Client: The target is a bacterial endonuclease: MHRKLSSNEIEAANRGEVSALLIRLGYQIYRPEADVDGVDLVLRQPSGDLVSVQLKSRLTVNWKLYGGRGIWMLFPGSPWDADEVRRWYLMPHDLLFQVMEKRHGHAPKWDGSWSVAKPAKDLLGFLEKTELRALR

The starting binder is a nanobody: QVQLAESGGGLVQPGGSLRLSCSASGGTSSIYEMGWYRQAPGKQRELVASIALYALGGTNYADSVKGRFTISRDNVEKRVYLEMNNLKPEDTAVYYCNAETVYGDYWGQGTQVTVSS

Predicted starting complex, target first:
């Protein structure tokens, strides 16, 4: 059904999909003049608050790149080629980092980073409060 | 460990207003939701209002306070407020700040709100 897409095409698809969702939910989307320190977007939330956002194709935490900077992560809960309507999550990097550190920080290979394309169901259950969806 | 400090309680006449404040300190980066609960003598503690500190800022209110109480947070996300308007005697209770965190829930010591003529 789906042909294999380049990484550029996948990035464009992800940005288009989540931009439409954000606009429907009342966000305003601003693109920085320059890509500085992991900020792909600035969003004005419906509340009026501005947040600096890193858009990823998958759940990603990285302390060296994003830690302690007030950056929010925006990512889908399933791969772009999944045969389902994808859910999107928006939450502070440092909060997500602590969740992932609690889950994986005991592993010998832990280096302060983690990435996964399809989070486990229990993790998705936790992330439910961060899901971008209509409030009804 | 997260520590929560409430302020703003007191004695007020029916129809009056109060503003509660809760400041969080310690491991505050682990907090994903904050809220206010209340407990009147002989009753169970009940949710009054809660607010998510991320995403759409979803709020929840007890039916008994909808339209009268408003929960909000400041830009730093370490403090939440409860604006209480048109207060009634049935709102009399100890009000507790709550923080839901990755590591579990934390509670303040409570602040007394008394609505009486």
């Amino acid at each position: 059904m789906h042909r294999k897409l380049s990484s550029n095409e996948i990035e464009a698809a992800n940005r288009g999909e989540v931009s439409a969702l954000l606009i429907r939910l009342g966000y305003q989307i601003y693109r920085p003049e320059a890509d500085v320190d992991g900020v792909d977007l600035v969003l004005r939330q419906p509340s009026g608050d501005l947040v600096s956002v890193q858009l990823k194709s998958r759940l990603t935490v990285n302390w060296k790149l994003y830690g302690g900077r007030g950056i929010w992560m925006l990512f889908p809960g399933s791969p772009w080629d999944a045969d389902e309507v994808r859910r999107w999550y928006l939450m502070p990097h440092d909060l997500l980092f602590q969740v992932m550190e609690k889950r994986h920080g005991h592993a010998p290979k832990w280096d302060g980073s983690w990435s996964v394309a399809k989070p486990a169901k229990d993790l998705l259950g936790f992330l439910e409060k961060t899901e971008l969806r209509a409030l009804r | 460990q997260v520590q929560l400090a409430e302020s703003g309680g007191g004695l007020v006449q029916p129809g009056g207003s109060l503003r509660l404040s809760c400041s969080a300190s310690g491991g505050t980066s682990s907090i994903y939701e904050m809220g206010w609960y209340r407990q009147a003598p002989g009753k169970q503690r009940e949710l009054v209002a809660s607010i998510a500190l991320y995403a759409l800022g979803g709020t929840n209110y007890a039916d008994s306070v909808k339209g009268r109480f408003t929960i909000s947070r400041d830009n730093v996300e370490k403090r939440v407020y409860l604006e209480m308007n048109n207060l009634k005697p049935e709102d009399t209770a100890v009000y507790y700040c709550n923080a839901e965190t990755v590591y579990g829930d934390y509670w303040g010591q409570g602040t007394q709100v008394t609505v009486s003529s």

Consultant: Structures and outcomes here are computed rather than measured, with each effect read from a comparison of predicted interfaces.

Client: After S30→N in CDR1, does the nanobody bind the target more or less avidly?

Consultant: Less avidly, the prediction suggests, so the starting design remains our template, the best so far. Binder S30 only grazes target L95 and Q98, yet with asparagine the binder has no reliable placement. Such faint contacts do not explain the loss.

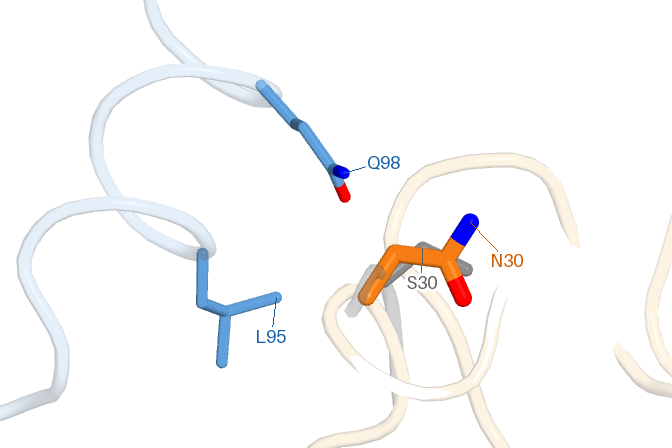
S30→N near target L95 and Q98, with the old side chain in gray, the new one in orange and target residues in blue. In every panel, a dashed line is a polar contact in that particular model; the text follows the consensus of the predictions, so the two can differ.

Client: Would I31→L, next door, strengthen the binder's grip?

Consultant: Yes, predicted binding strengthens, and this becomes the template. Binder I31 brushes target L95, while leucine makes no lasting contact. In CDR2, binder A52 gains packing on target K129, and binder Y54 loses it on target K129 and T130. The benefit may be indirect, arising from how the loops settle.

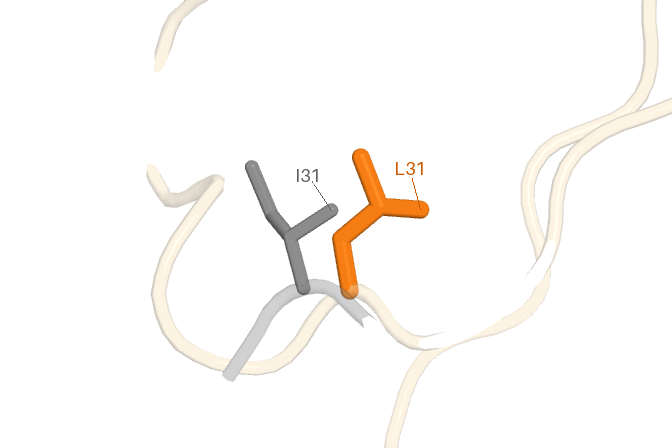
I31→L, with no target residue close enough to be drawn.

Client: Claim: G58→I in CDR2 makes a better binder than the template. Agree or disagree?

Consultant: Agree, it is predicted to bind far better, and I58 joins L31 in the template. Glycine scarcely reaches target L135, whereas isoleucine rests against both L135 and R133. Binder Y32 also picks up packing on target L95. A nonpolar side chain plausibly suits this spot because leucine and the hydrocarbon stem of arginine offer surface that glycine cannot cover.

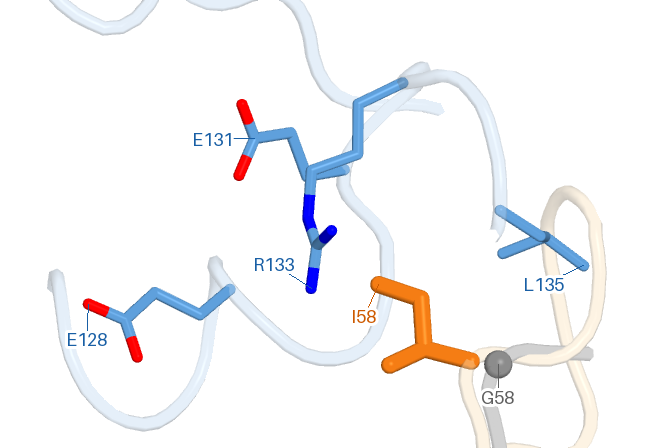
G58→I beside target E128, E131, R133 and L135.

Client: After I58→D, is binding more or less avid?

Consultant: Less avid, by the prediction, so I58 stays. Aspartate trades the packing on target R133 and L135 for a salt bridge with R133. Binder L56 shifts from target Y27 to R133, and binder E33 and A52 stop packing on target K129. An exposed charge pair apparently cannot repay the lost packing.

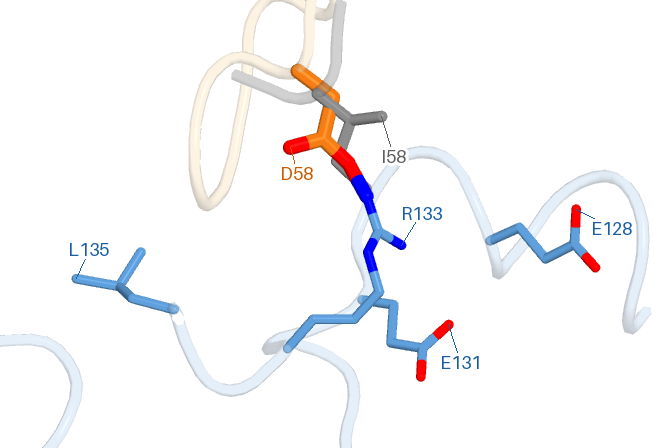
I58→D beside target E128, E131, R133 and L135.

Client: Would S29→Y in CDR1 tighten the hold on the target?

Consultant: No, the modelled hold is far weaker, and we keep serine. Binder S29 hydrogen-bonds to Q98 on a target helix. The tyrosine variant cannot be positioned with confidence, so its contacts are unknown, but the ring may be too bulky here.

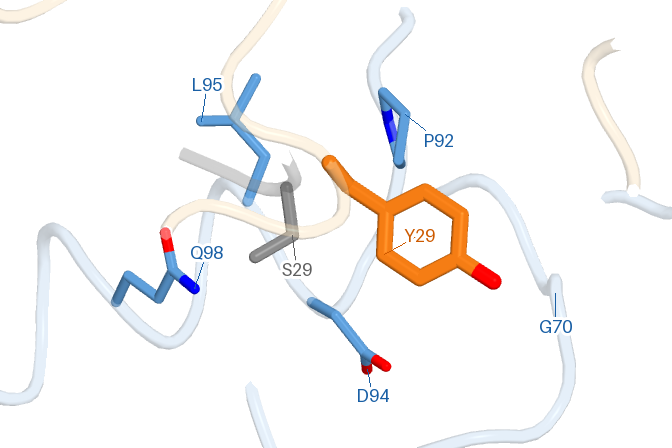
S29→Y near target P92, D94, L95 and Q98.

Client: Claim: Y32→F, also in CDR1, improves on the template. Agree or disagree?

Consultant: Disagree; it is expected to bind far worse. Binder Y32 lies against the target's helical residues L95, F126 and K129, and with phenylalanine no convincing arrangement emerges. Only the hydroxyl is removed, which suggests it matters, although the contacts show no hydrogen bond to explain why.

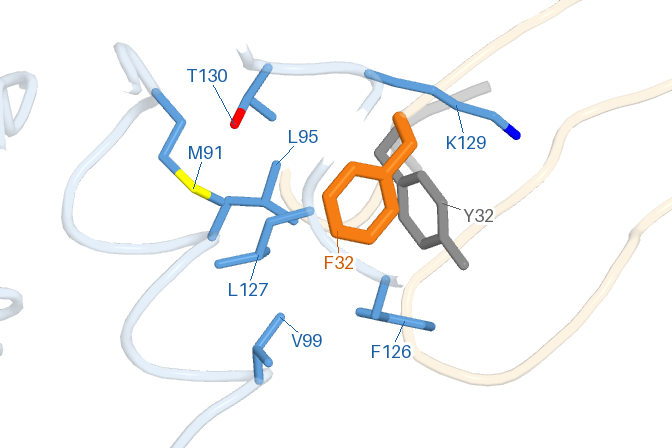
Y32→F among target residues including L95, V99, F126 and K129.

Client: With Y103→M in CDR3, does the nanobody bind more or less avidly?

Consultant: Less avidly, as modelled. In the template, binder Y103 leans on target Q98, while methionine merely skims target K102. A flat ring may cover the glutamine better than a flexible chain does.

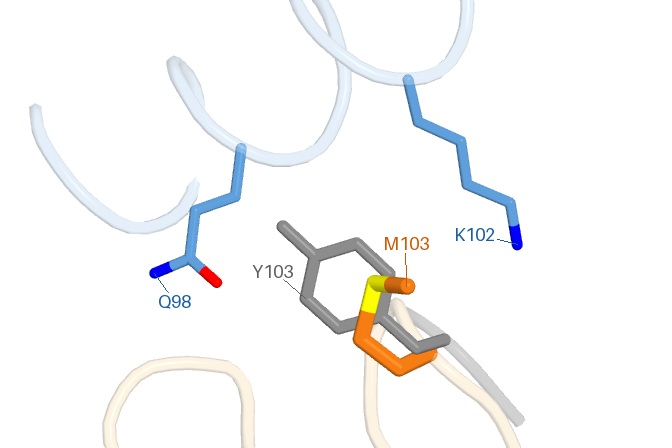
Y103→M beside target Q98 and K102.

Client: Would Y32→R strengthen the grip?

Consultant: No, the predicted grip weakens greatly. Tyrosine's fit against target L95, F126 and K129 gives way to an uncertain placement. A positive charge is probably unwelcome on a largely nonpolar patch that also holds a lysine.

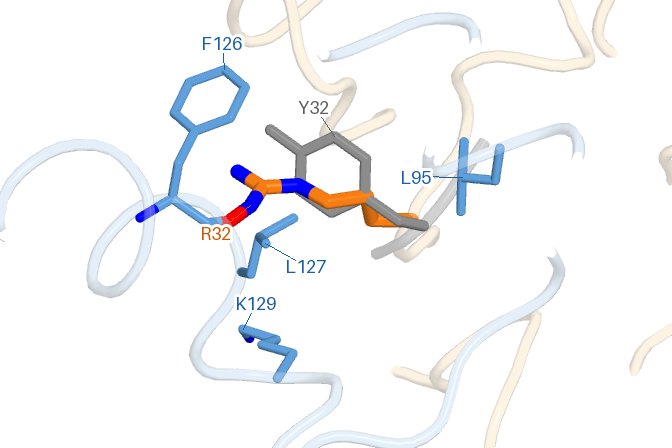
Y32→R near target L95, F126, L127 and K129.

Client: Claim: the Y103→L variant binds better than the template. Your view?

Consultant: I disagree; computed binding is far worse. Leucine gives up the tyrosine's contact with target Q98 and finds no stable replacement, and binder Y32 loses its packing on target L95. Taken with the methionine step, this suggests that hydrophobicity alone is not enough at position 103.

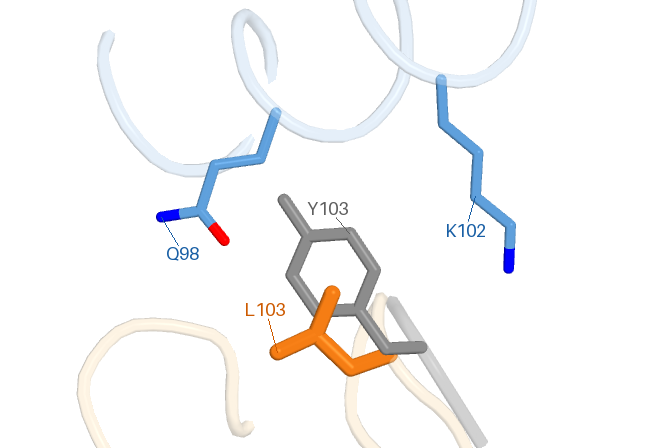
Y103→L beside target Q98 and K102.

Client: After A52→E in CDR2, is the target bound more or less avidly?

Consultant: Much less avidly, according to the prediction. Binder A52 sits against target K129, so a salt bridge might seem likely, but the glutamate variant finds no dependable binding position. Binder E33 and E100 already engage that lysine, and another acid may crowd the site or repel them.

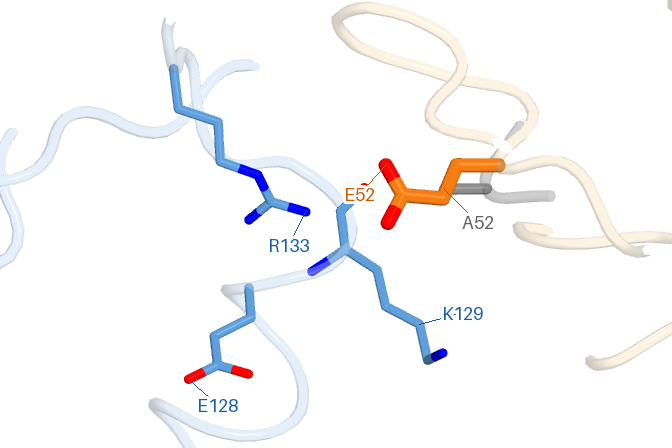
A52→E near target E128, K129 and R133.

Client: Would Y32→V give a firmer hold?

Consultant: No, the predicted hold weakens, though less than with phenylalanine or arginine. Valine still meets target L95, F126 and K129, but packing is lost between binder E33 and target K129, and between binder V102 and target K102. The smaller residue may seat the neighbouring loops differently. Tyrosine stays.

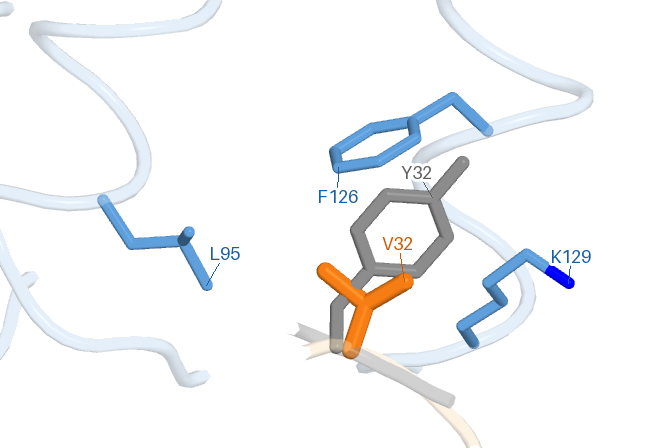
Y32→V beside target L95, F126 and K129.

Client: Claim: S29→D beats the template. Agree or disagree?

Consultant: Disagree; it is predicted to be about equal, so S29 remains. Aspartate keeps a hydrogen bond to target Q98, now involving backbone, and binder Y103 gains one to the same residue. Given the tyrosine result at position 29, a small polar residue seems to be what fits there.

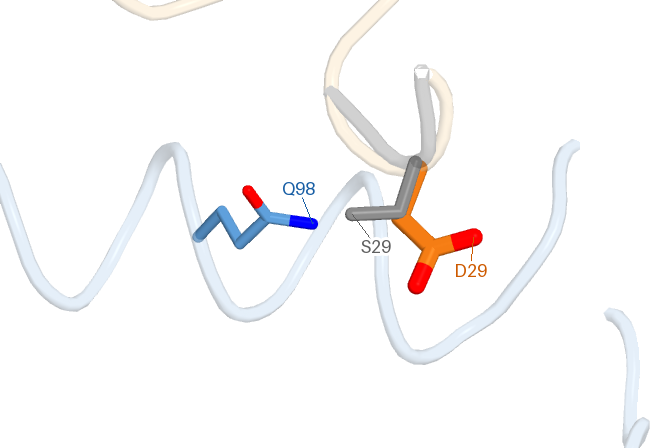
S29→D beside target Q98.

Client: After E100→Q in CDR3, is binding more or less avid?

Consultant: Apparently neither; modelled binding looks unchanged, and the template keeps E100. Its salt bridge with target K129 dwindles to a glancing contact with glutamine, and binder V102 stops packing on target K102. The bridge seems to add little, perhaps because binder E33 also lies by that lysine.

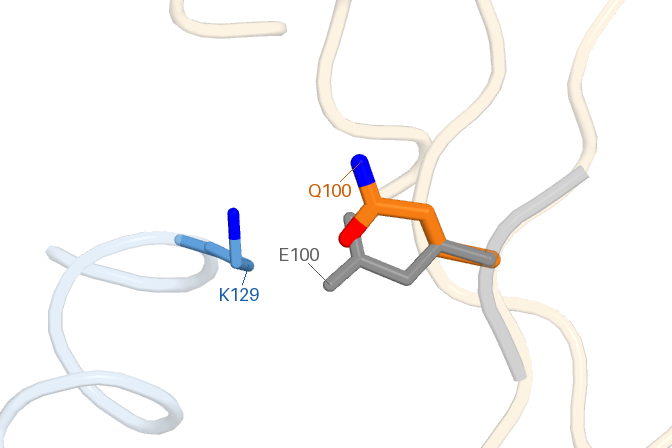
E100→Q beside target K129.

Client: Would Y54→R in CDR2 strengthen how the binder grips?

Consultant: No, the expected grip is far weaker. Binder Y54 nestles against target W72, P92 and L95, and with arginine the complex has no trustworthy arrangement. That nonpolar cluster presumably suits an aromatic ring better than a charged group, which is costly to take out of water.

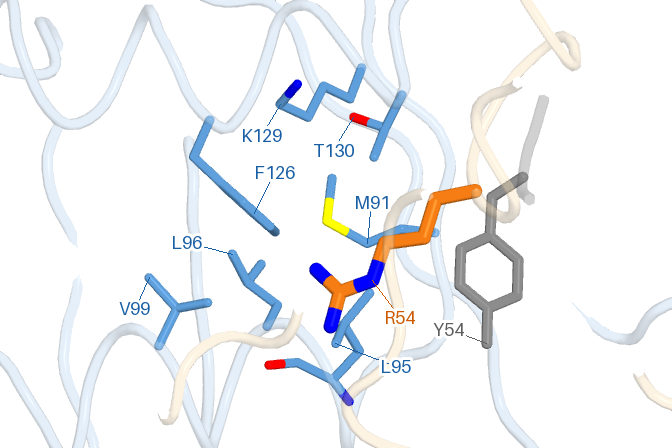
Y54→R, laid onto the earlier design's pose, near target residues including L95, F126, K129 and T130.

Client: Claim: I58→P makes a better binder. Agree or disagree?

Consultant: Disagree; predicted binding is about equal, and I58 is retained. Proline keeps the packing on target L135 but not on R133, while binder Y103 gains a hydrogen bond to target Q98. Since glycine and aspartate both fare worse than isoleucine, nonpolar contact with this target loop looks like the useful feature.

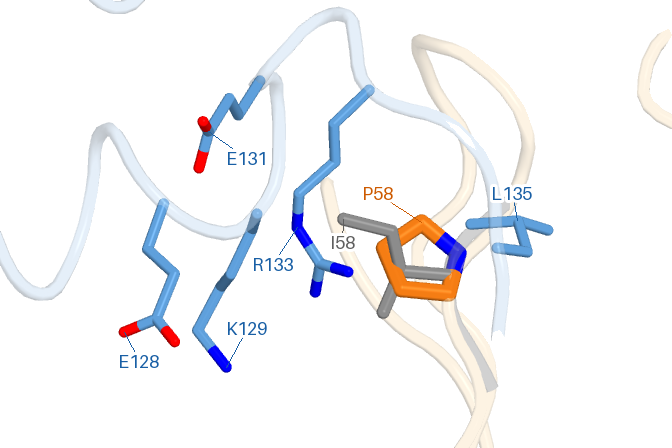
I58→P near target residues including E131, R133 and L135.

Client: After L56→S in CDR2, does the nanobody bind more or less avidly?

Consultant: More avidly, the prediction indicates, and this becomes the template. Leucine lies against target L25, Y27, P46 and L135. Of these, serine keeps only L135, but it hydrogen-bonds to the backbone of target E131 and R133, and its own backbone pairs with that of E131. Binder A55 gains packing on target E131 and L132, while binder I58 lets go of target L135. The small polar residue probably lets CDR2 lie closer along the target loop, where hydrogen bonds outweigh the lost packing.

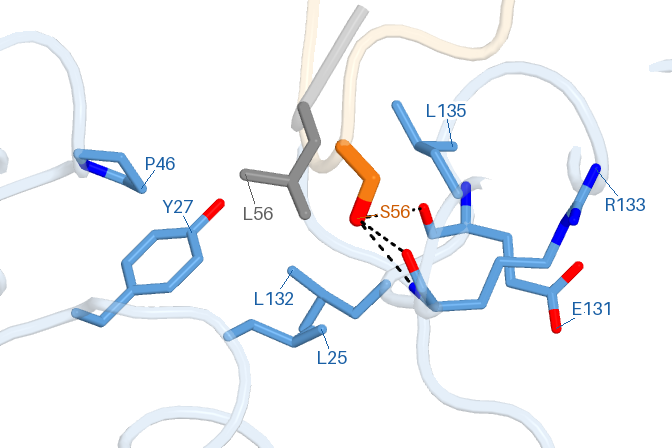
L56→S among target L25, Y27, P46, E131, L132, R133 and L135.

Client: Which design is best overall?

Consultant: The one carrying the substitutions I31→L/L56→S/G58→I. It is predicted to bind far better than the start, with a confidently modelled interface. Its sequence is: QVQLAESGGGLVQPGGSLRLSCSASGGTSSLYEMGWYRQAPGKQRELVASIALYASGITNYADSVKGRFTISRDNVEKRVYLEMNNLKPEDTAVYYCNAETVYGDYWGQGTQVTVSS

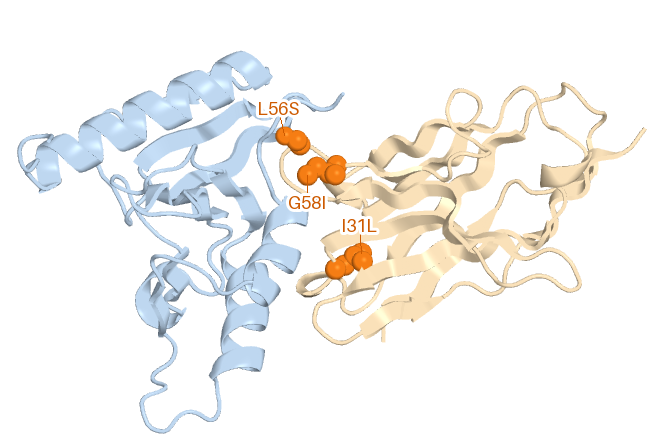
The whole final complex, with the target in pale blue, the binder in pale orange and the side chains of I31→L/L56→S/G58→I as orange spheres.

Client: What does this target want from a binder?

Consultant: The predictions favor keeping the binder's interface tyrosines: Y32 on target L95, F126 and K129, Y54 on target W72, P92 and L95, and Y103 on target Q98. Every replacement tried at those positions lowers predicted binding, even phenylalanine at 32.

Along the target loop from E131 to L135, they favor serine at binder position 56 for hydrogen bonds to the backbone, and a nonpolar residue at 58. Isoleucine serves there, and proline matches it, though that comparison is made only alongside L56. Leucine is favored at binder position 31, probably indirectly. Position 29 accepts serine or aspartate facing target Q98, and position 100 accepts glutamate or glutamine near target K129.

On the binder, the predictions argue against a bulky ring at 29, asparagine at 30, arginine at 32 or 54, and acids at 52 or 58. At those last two positions, nonpolar packing is favored over a negative charge, even with a target lysine or arginine alongside.